Scientist: I have a nanobody against a bacterial HEPN domain-containing protein.

Target: MRAEAERWFRFAEEDLRVAALVFEEQIYTQTCFHAQQAVEKILKGLLVYQERLPPKTHALLYLWEQLSPNPLSDFKEEISLLNLFYAPTRYPDALPGSLPDGYPSKDIAEKALQWATAIYQRAQEYIKRSAIE

Starting nanobody: QVQLVESGGGLVRTGGSLRLSCAASGSGASLFITKWYRQAPGLQREWIATIYTRGPPDYASSVEGRFTGSRENEETVYLYLNNLEPEDTAVYYCEVLNRYDIRIYWGQGTQVTVSS

Here is the predicted structure of the unmutated complex.
């Protein structure tokens, strides 16, 4: 087990916990932000686990494409949409894309939280299966 | 180690009512977002309701006005099925995002059968 990869996953879990808290407080911009941050850390943790240097990027699909094998191969659309839910026009160093009406709805924030949580769970399952080898 | 159990299904006549339960057990159970789905034989699983810790539930248009969700406590959510129709016959599942471990759990489902 790689301590650096585990640290990435712990920070991702913290982002998910924050996303859940701010979702309950109806702060949907922050829900989407922390959901996206969790997925970025999950992807970087998986790359480190696969003995690769994670690129210095916020582009989730670029990180996702580097995974080989890719335990998240069926999450391409969700990962792409998480970039869109992230509000990049308010953060100069953020990834491209923004929501058409500027602010995420409750429904969008809920999807972001749900997808980020599912991705985290899948990554943990992958790590467990690989550790048996 | 959270486990979810759906219950409260059964056979009812058209126009009847049932109360479904989604109950969690185990250390750290705290239902944060509870979604109800149903699946009729040969069909895809259909989202029908979402119950939150705060604010009103959301419902699919197919059940709005007939189904009511409520949160009983941290470990249990109910779905009240009223004015049931034969088209409501399905296995009903709950899917839960649990607060403390940030994991998604599914129950095994409870059968609802509506006879004419």
């Amino acid at each position: 087990m790689r301590a650096e990869a585990e640290r990435w996953f712990r920070f991702a879990e913290e982002d998910l916990r924050v996303a859940a808290l701010v979702f309950e407080e109806q702060i949907y911009t922050q829900t989407c932000f922390h959901a996206q941050q969790a997925v970025e850390k999950i992807l970087k943790g998986l790359l480190v686990y696969q003995e690769r240097l994670p690129p210095k990027t916020h582009a989730l699909l670029y990180l996702w494409e580097q995974l080989s094998p890719n335990p998240l191969s069926d999450f391409k659309e969700e990962i792409s949409l998480l970039n869109l839910f992230y509000a990049p026009t308010r953060y100069p160093d953020a990834l491209p894309g923004s929501l058409p009406d500027g602010y995420p709805s409750k429904d969008i924030a809920e999807k972001a939280l749900q997808w980020a949580t599912a991705i985290y769970q899948r990554a943990q399952e992958y790590i467990k299966r690989s550790a048996i080898e | 180690q959270v486990q979810l159990v759906e219950s409260g299904g059964g056979l009812v006549r058209t126009g009847g009512s049932l109360r479904l339960s989604c109950a969690a057990s185990g250390s750290g159970a705290s239902l944060f977002i509870t979604k109800w789905y149903r699946q009729a034989p040969g069909l895809q699983r259909e989202w029908i309701a979402t119950i939150y810790t705060r604010g009103p539930p959301d419902y699919a248009s197919s059940v709005e006005g007939r189904f009511t969700g409520s949160r009983e406590n941290e470990e249990t959510v109910y779905l009240y099925l009223n004015n049931l129709e034969p088209e409501d016959t399905a296995v009903y599942y709950c899917e839960v995002l649990n607060r403390y471990d940030i994991r998604i759990y599914w129950g095994q489902g409870t059968q609802v059968t509506v006879s004419s």

Numbering runs sequentially along each chain, without an antibody scheme. How does it sit?

Colleague: It lies across a helical face. Binder Phe32 and Ile33 in CDR1 and Tyr52 in CDR2 gather around target Phe23. Binder Arg54 and Arg99 form salt bridges with target Glu25 and Glu24, respectively, and binder Lys35 with target Glu110. CDR3 also covers target Leu16, Arg17 and a stretch from Leu113 to Gln121. All the structures and binding effects here are computed, not measured in a laboratory.

Scientist: I'm deciding whether to order the Phe32Trp + Ile102Tyr mutant. Does it bind better or worse than the start?

Colleague: Much worse, by prediction. Binder Phe32 rests against target Ala20, Phe23 and Glu24, and binder Ile102 in CDR3 against target Leu16, Arg17 and Thr117. With both enlarged, no reliable placement emerges. Crowding is plausible, but neither edit can be singled out.

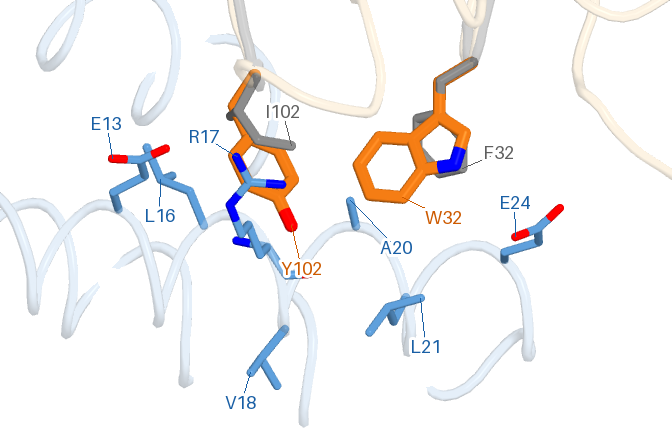
Phe32Trp + Ile102Tyr overlaid on the earlier pose near target Leu16, Arg17, Ala20 and Glu24, with old side chains gray, new ones orange and target residues blue. These views use one predicted model apiece and draw its polar contacts as dashes; some don't hold up in repeat predictions, and the text doesn't count them.

Scientist: Does binding rise after Arg103Asn?

Colleague: No, predicted binding falls sharply. Binder Arg103 in CDR3 leans on target Gln121, while the mutant has no dependable pose. Asparagine may be too short to supply that contact.

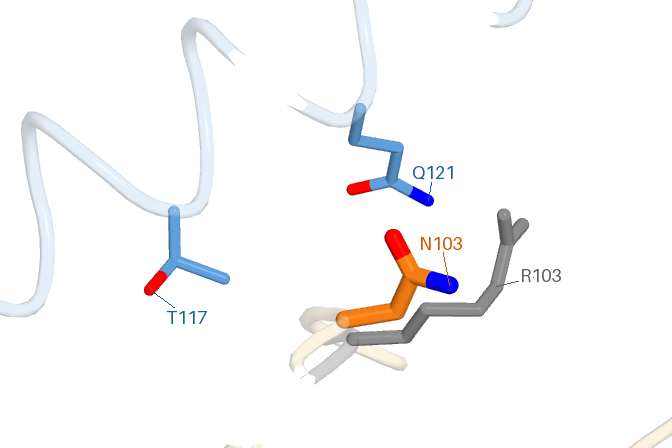
Arg103Asn beside target Thr117 and Gln121.

Scientist: Is the binder improved by Arg103Trp?

Colleague: It appears so in the predictions, making this the running best. Tryptophan keeps target Gln121 and adds Tyr120 and Gln124, so a broad ring seems to suit this surface. Elsewhere, binder Tyr52 loses its hold on target Glu110, but binder Asp58 also escapes that residue's like charge.

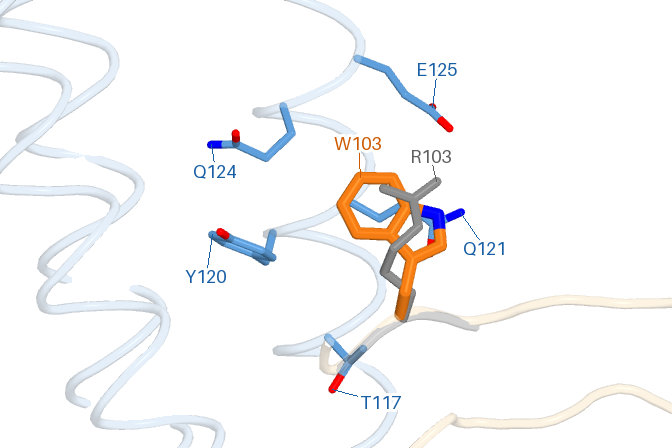
Arg103Trp with target Tyr120, Gln121 and Gln124.

Scientist: Would Ile104Leu hurt its grip?

Colleague: Yes, it is expected to weaken binding. Binder Ile104 in CDR3 touches target Gln114, Thr117 and Ala118. Leucine retains the latter two and the backbone hydrogen bond to target Gln121, but loses Gln114. Isoleucine's branch near the backbone probably fits this helix better.

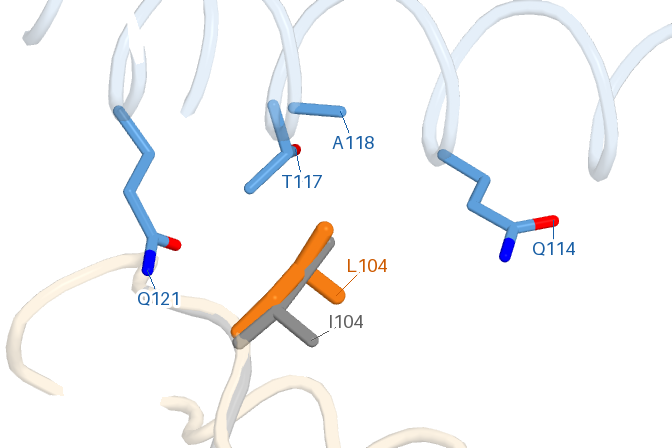
Ile104Leu with target Gln114, Thr117, Ala118 and Gln121.

Scientist: What does Tyr52Arg do to the strength of the complex?

Colleague: It weakens the modelled complex. Like tyrosine, arginine lies against target Phe23 and Lys106. It adds a salt bridge to target Glu110, which binder Ile33 now touches too, but brings positive charge close to Lys106. Between opposite charges, a neutral ring may be the better compromise.

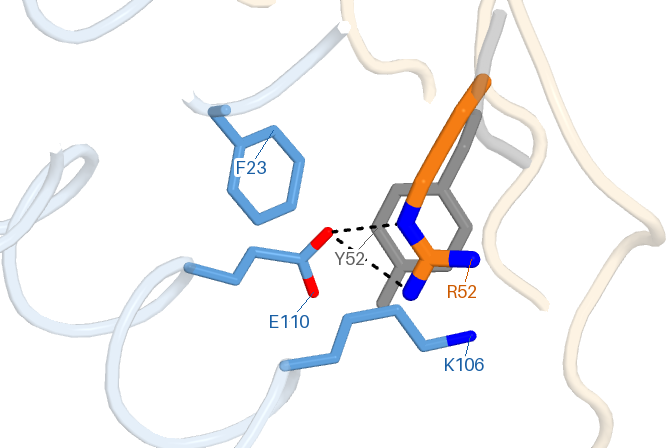
Tyr52Arg among target Phe23, Lys106 and Glu110.

Scientist: Does Ile33Tyr favour or disfavour binding?

Colleague: The prediction disfavours it. Binder Ile33 sits against target Phe23, whereas tyrosine only grazes target Leu113 and Gln114. Binder Lys35 and Tyr52 gain hydrogen bonds, but binder Arg54 and Ile102 lose some packing. The new bonds apparently cannot repay the lost fit.

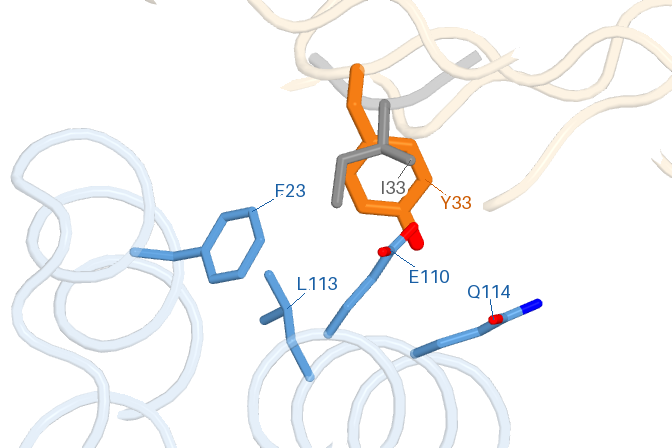
Ile33Tyr near target Phe23, Leu113 and Gln114.

Scientist: Suppose I order Gly55Ser. Is it better or worse than the running best?

Colleague: Better; computed binding improves, and we carry it forward. Binder Gly55 in CDR2 has no lasting contact, but serine hydrogen-bonds to Gln26 in a target loop. Target Lys106 also gains a backbone hydrogen bond from binder Pro56 and a salt bridge with binder Asp58. The small polar group may help seat CDR2.

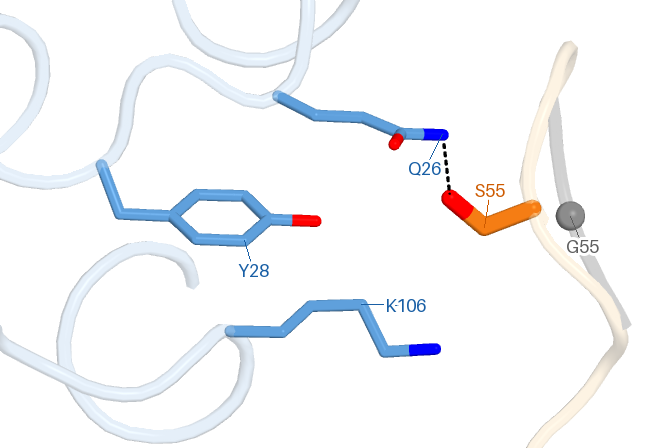
Gly55Ser near target Gln26, Tyr28 and Lys106.

Scientist: Does binding go up after Arg54Trp?

Colleague: No, it is predicted to fall steeply. In the running best, binder Arg54 forms salt bridges with target Glu24 and Glu25. Tryptophan cannot pair with those acids, which probably explains why the mutant finds no convincing pose.

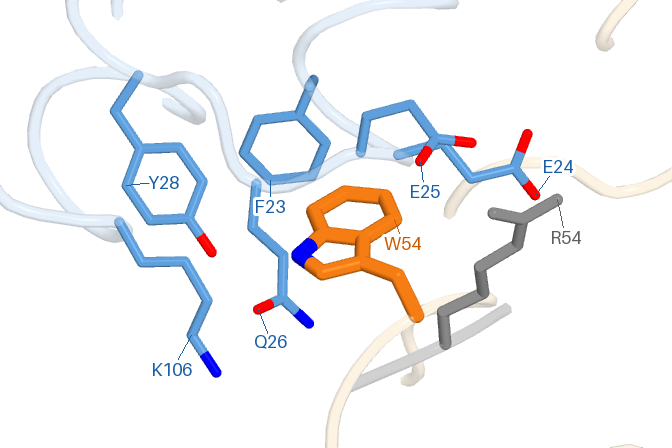
Arg54Trp overlaid on the earlier pose near target Glu24 and Glu25.

Scientist: Is Glu95Asp + Asp101Glu an improvement?

Colleague: It appears not; modelled binding worsens greatly. In CDR3, binder Glu95 hydrogen-bonds to target Gln114, and binder Asp101 brushes target Arg17. Neither replacement holds a contact, and binder Pro56 loses its bond. Both charges are preserved, so reach may matter, though the edits aren't separated.

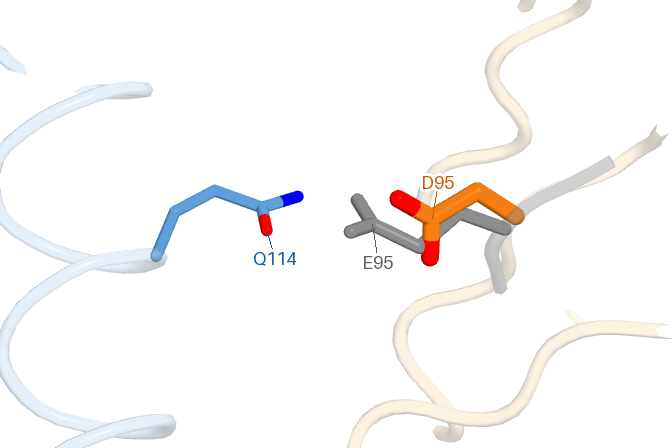
Glu95Asp beside target Gln114.

Scientist: Would Tyr52Glu + Asp58Glu hurt the grip on the target?

Colleague: Yes, badly, according to the prediction. Binder Glu52 still touches target Phe23, and both glutamates pair with target Lys106. However, both also approach target Glu110, and the binder's Pro56 bond goes. Repulsion plausibly outweighs the extra salt bridge, with each edit's share unknown.

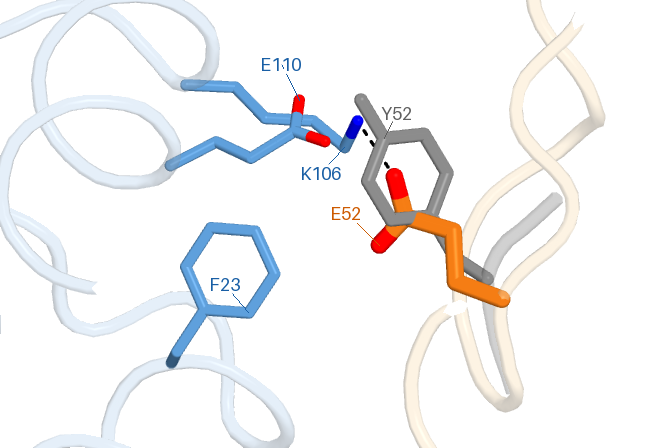
Tyr52Glu among target Phe23, Lys106 and Glu110.

Scientist: How does Ser55Trp affect the strength of the complex?

Colleague: It weakens the computed complex greatly. Tryptophan trades serine's hydrogen bond to target Gln26 for packing against target Phe23, Glu24 and Gln26. Binder Tyr52 regains target Glu110, but binder Asp58 nears that acid again, and the binder's Pro56 bond is lost. The bulk seems to shift CDR2 unfavourably.

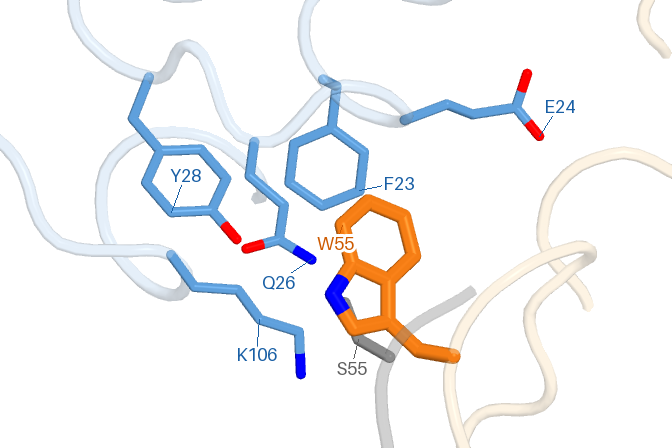
Ser55Trp with target Phe23, Glu24 and Gln26.

Scientist: Does Phe32Trp + Thr53Ile favour binding or disfavour it?

Colleague: It strongly disfavours predicted binding. Binder Trp32 keeps target Ala20 and Glu24 but exchanges Phe23 for Leu21. In CDR2, isoleucine cannot make binder Thr53's hydrogen bond to target Glu24 and hardly reaches it. Binder Asp58 also nears target Glu110. Either edit, or both, could be responsible.

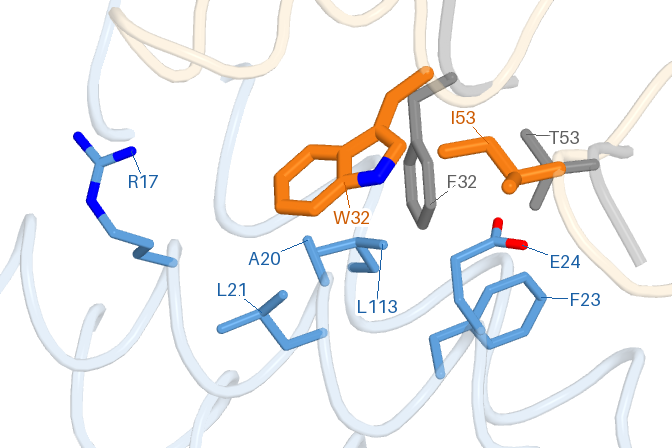
Phe32Trp + Thr53Ile near target Ala20, Leu21, Phe23 and Glu24.

Scientist: If I order Ile102Leu, should it bind better or worse than the running best?

Colleague: Neither; it is predicted to be about the same, so isoleucine stays. Both side chains lie against target Leu16 and Arg17, while binder Trp103 swaps target Tyr120 for Glu125. This spot seems to tolerate either branching pattern.

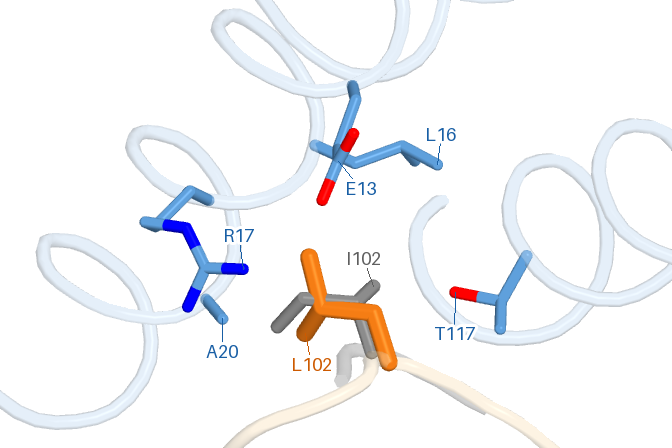
Ile102Leu beside target Leu16 and Arg17.

Scientist: Does binding rise with Asp58Tyr + Ile104Leu?

Colleague: No, expected binding drops a long way, with no trustworthy pose. Tyrosine removes the charge that pairs binder Asp58 with target Lys106, and leucine replaces the isoleucine against target Gln114, Thr117 and Ala118. Ile104Leu alone already hurt an earlier design, so the lost salt bridge needn't explain everything.

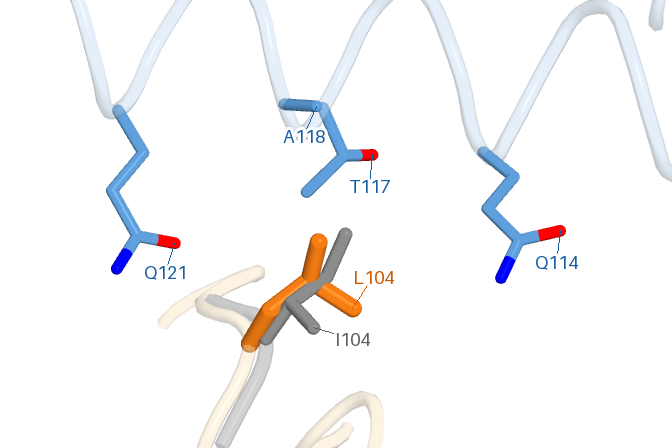
Ile104Leu near target Gln114, Thr117, Ala118 and Gln121.

Scientist: Is the binder improved by Ser30Asn + Thr34Val?

Colleague: The predictions say so, and it becomes the running best. Neither CDR1 position touches the target consistently, before or after, and binder Pro56 even loses its bond to target Lys106. The contacts don't explain the gain. An effect on loop shape is possible, from either edit or both.

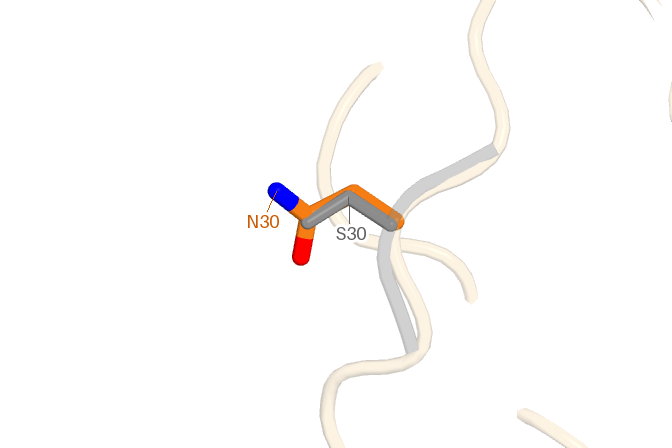
Ser30Asn, with no target residue close enough to be drawn.

Scientist: Would Phe32Leu loosen the binder's grip?

Colleague: Yes, the predicted loss is large. Binder Phe32 spans target Ala20, Phe23 and Glu24, but with leucine no pose is credible. Being hydrophobic seems insufficient here; the flat ring probably matters.

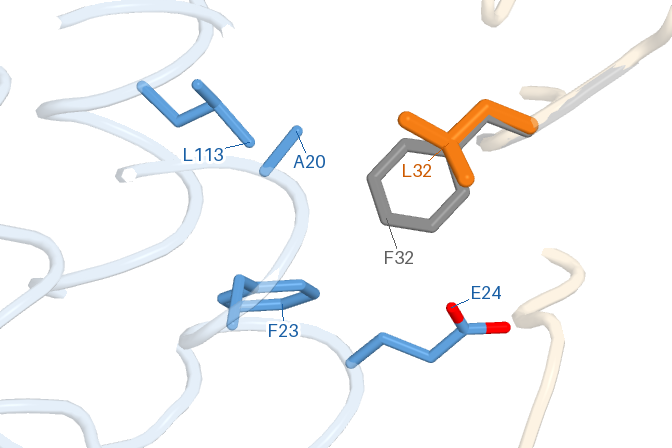
Phe32Leu overlaid on the earlier pose near target Ala20, Phe23 and Glu24.

Scientist: What does Phe32His do to the complex?

Colleague: It weakens modelled binding substantially. Histidine touches target Ala20 and hydrogen-bonds to its backbone, but gives up target Phe23 and Glu24. Binder Thr53 and Arg99 gain contacts, while binder Asp58 approaches the like charge of target Asp107. A smaller, polar ring seems a poor substitute for phenylalanine.

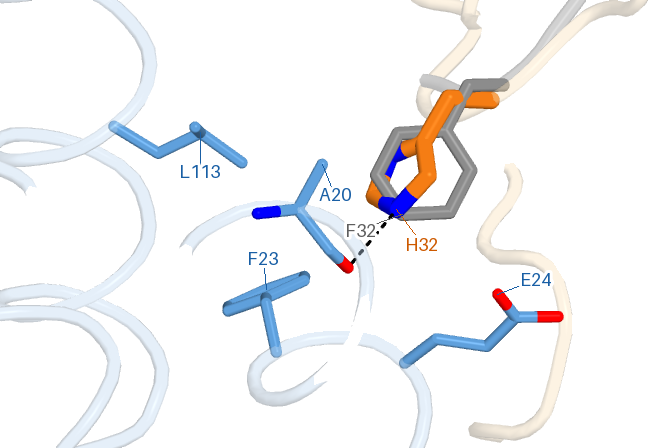
Phe32His near target Ala20, Phe23 and Glu24.

Scientist: Which design comes out best overall?

Colleague: The one carrying Ser30Asn + Thr34Val + Gly55Ser + Arg103Trp. It is predicted to bind far better than the start, although confidence in its interface is only moderate.

Final nanobody: QVQLVESGGGLVRTGGSLRLSCAASGSGANLFIVKWYRQAPGLQREWIATIYTRSPPDYASSVEGRFTGSRENEETVYLYLNNLEPEDTAVYYCEVLNRYDIWIYWGQGTQVTVSS

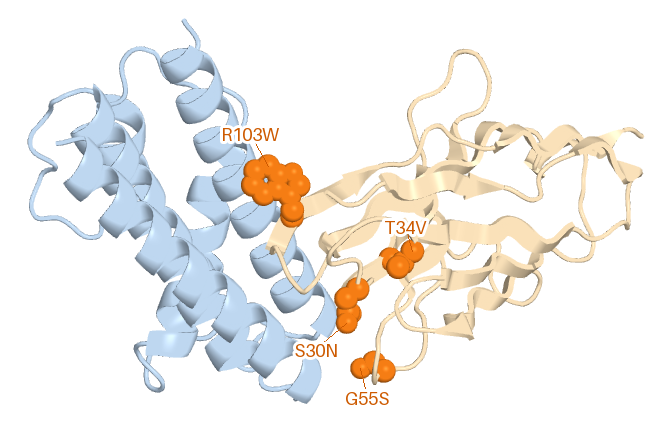
The whole final complex, with the target pale blue, the binder pale orange and side chains that differ from the start as orange spheres.

Scientist: So what does this target want from a binder?

Colleague: The predictions favour close packing around target Phe23: phenylalanine at binder position 32, isoleucine at 33 and a neutral aromatic, tyrosine, at 52. In CDR3 they favour tryptophan at 103 against target Tyr120, Gln121 and Gln124, isoleucine at 104, and either isoleucine or leucine at 102. Binder Asn30 and Val34 are favoured together, for unclear reasons.

For polar contacts, they favour arginine at binder position 54 facing target Glu24 and Glu25, and a small hydrogen-bonding serine at 55 for target Gln26. The best design also keeps binder Thr53 and Arg99 on target Glu24, binder Asp58 on target Lys106, binder Lys35 on target Glu110 and binder Glu95 on target Gln114, though none is changed on its own.

They argue against bulky rings at binder positions 33, 54 and 55, smaller residues at 32, and asparagine at 103. Charge at binder position 52 also looks unfavourable, probably because a salt bridge to either target Lys106 or Glu110 brings repulsion from the other.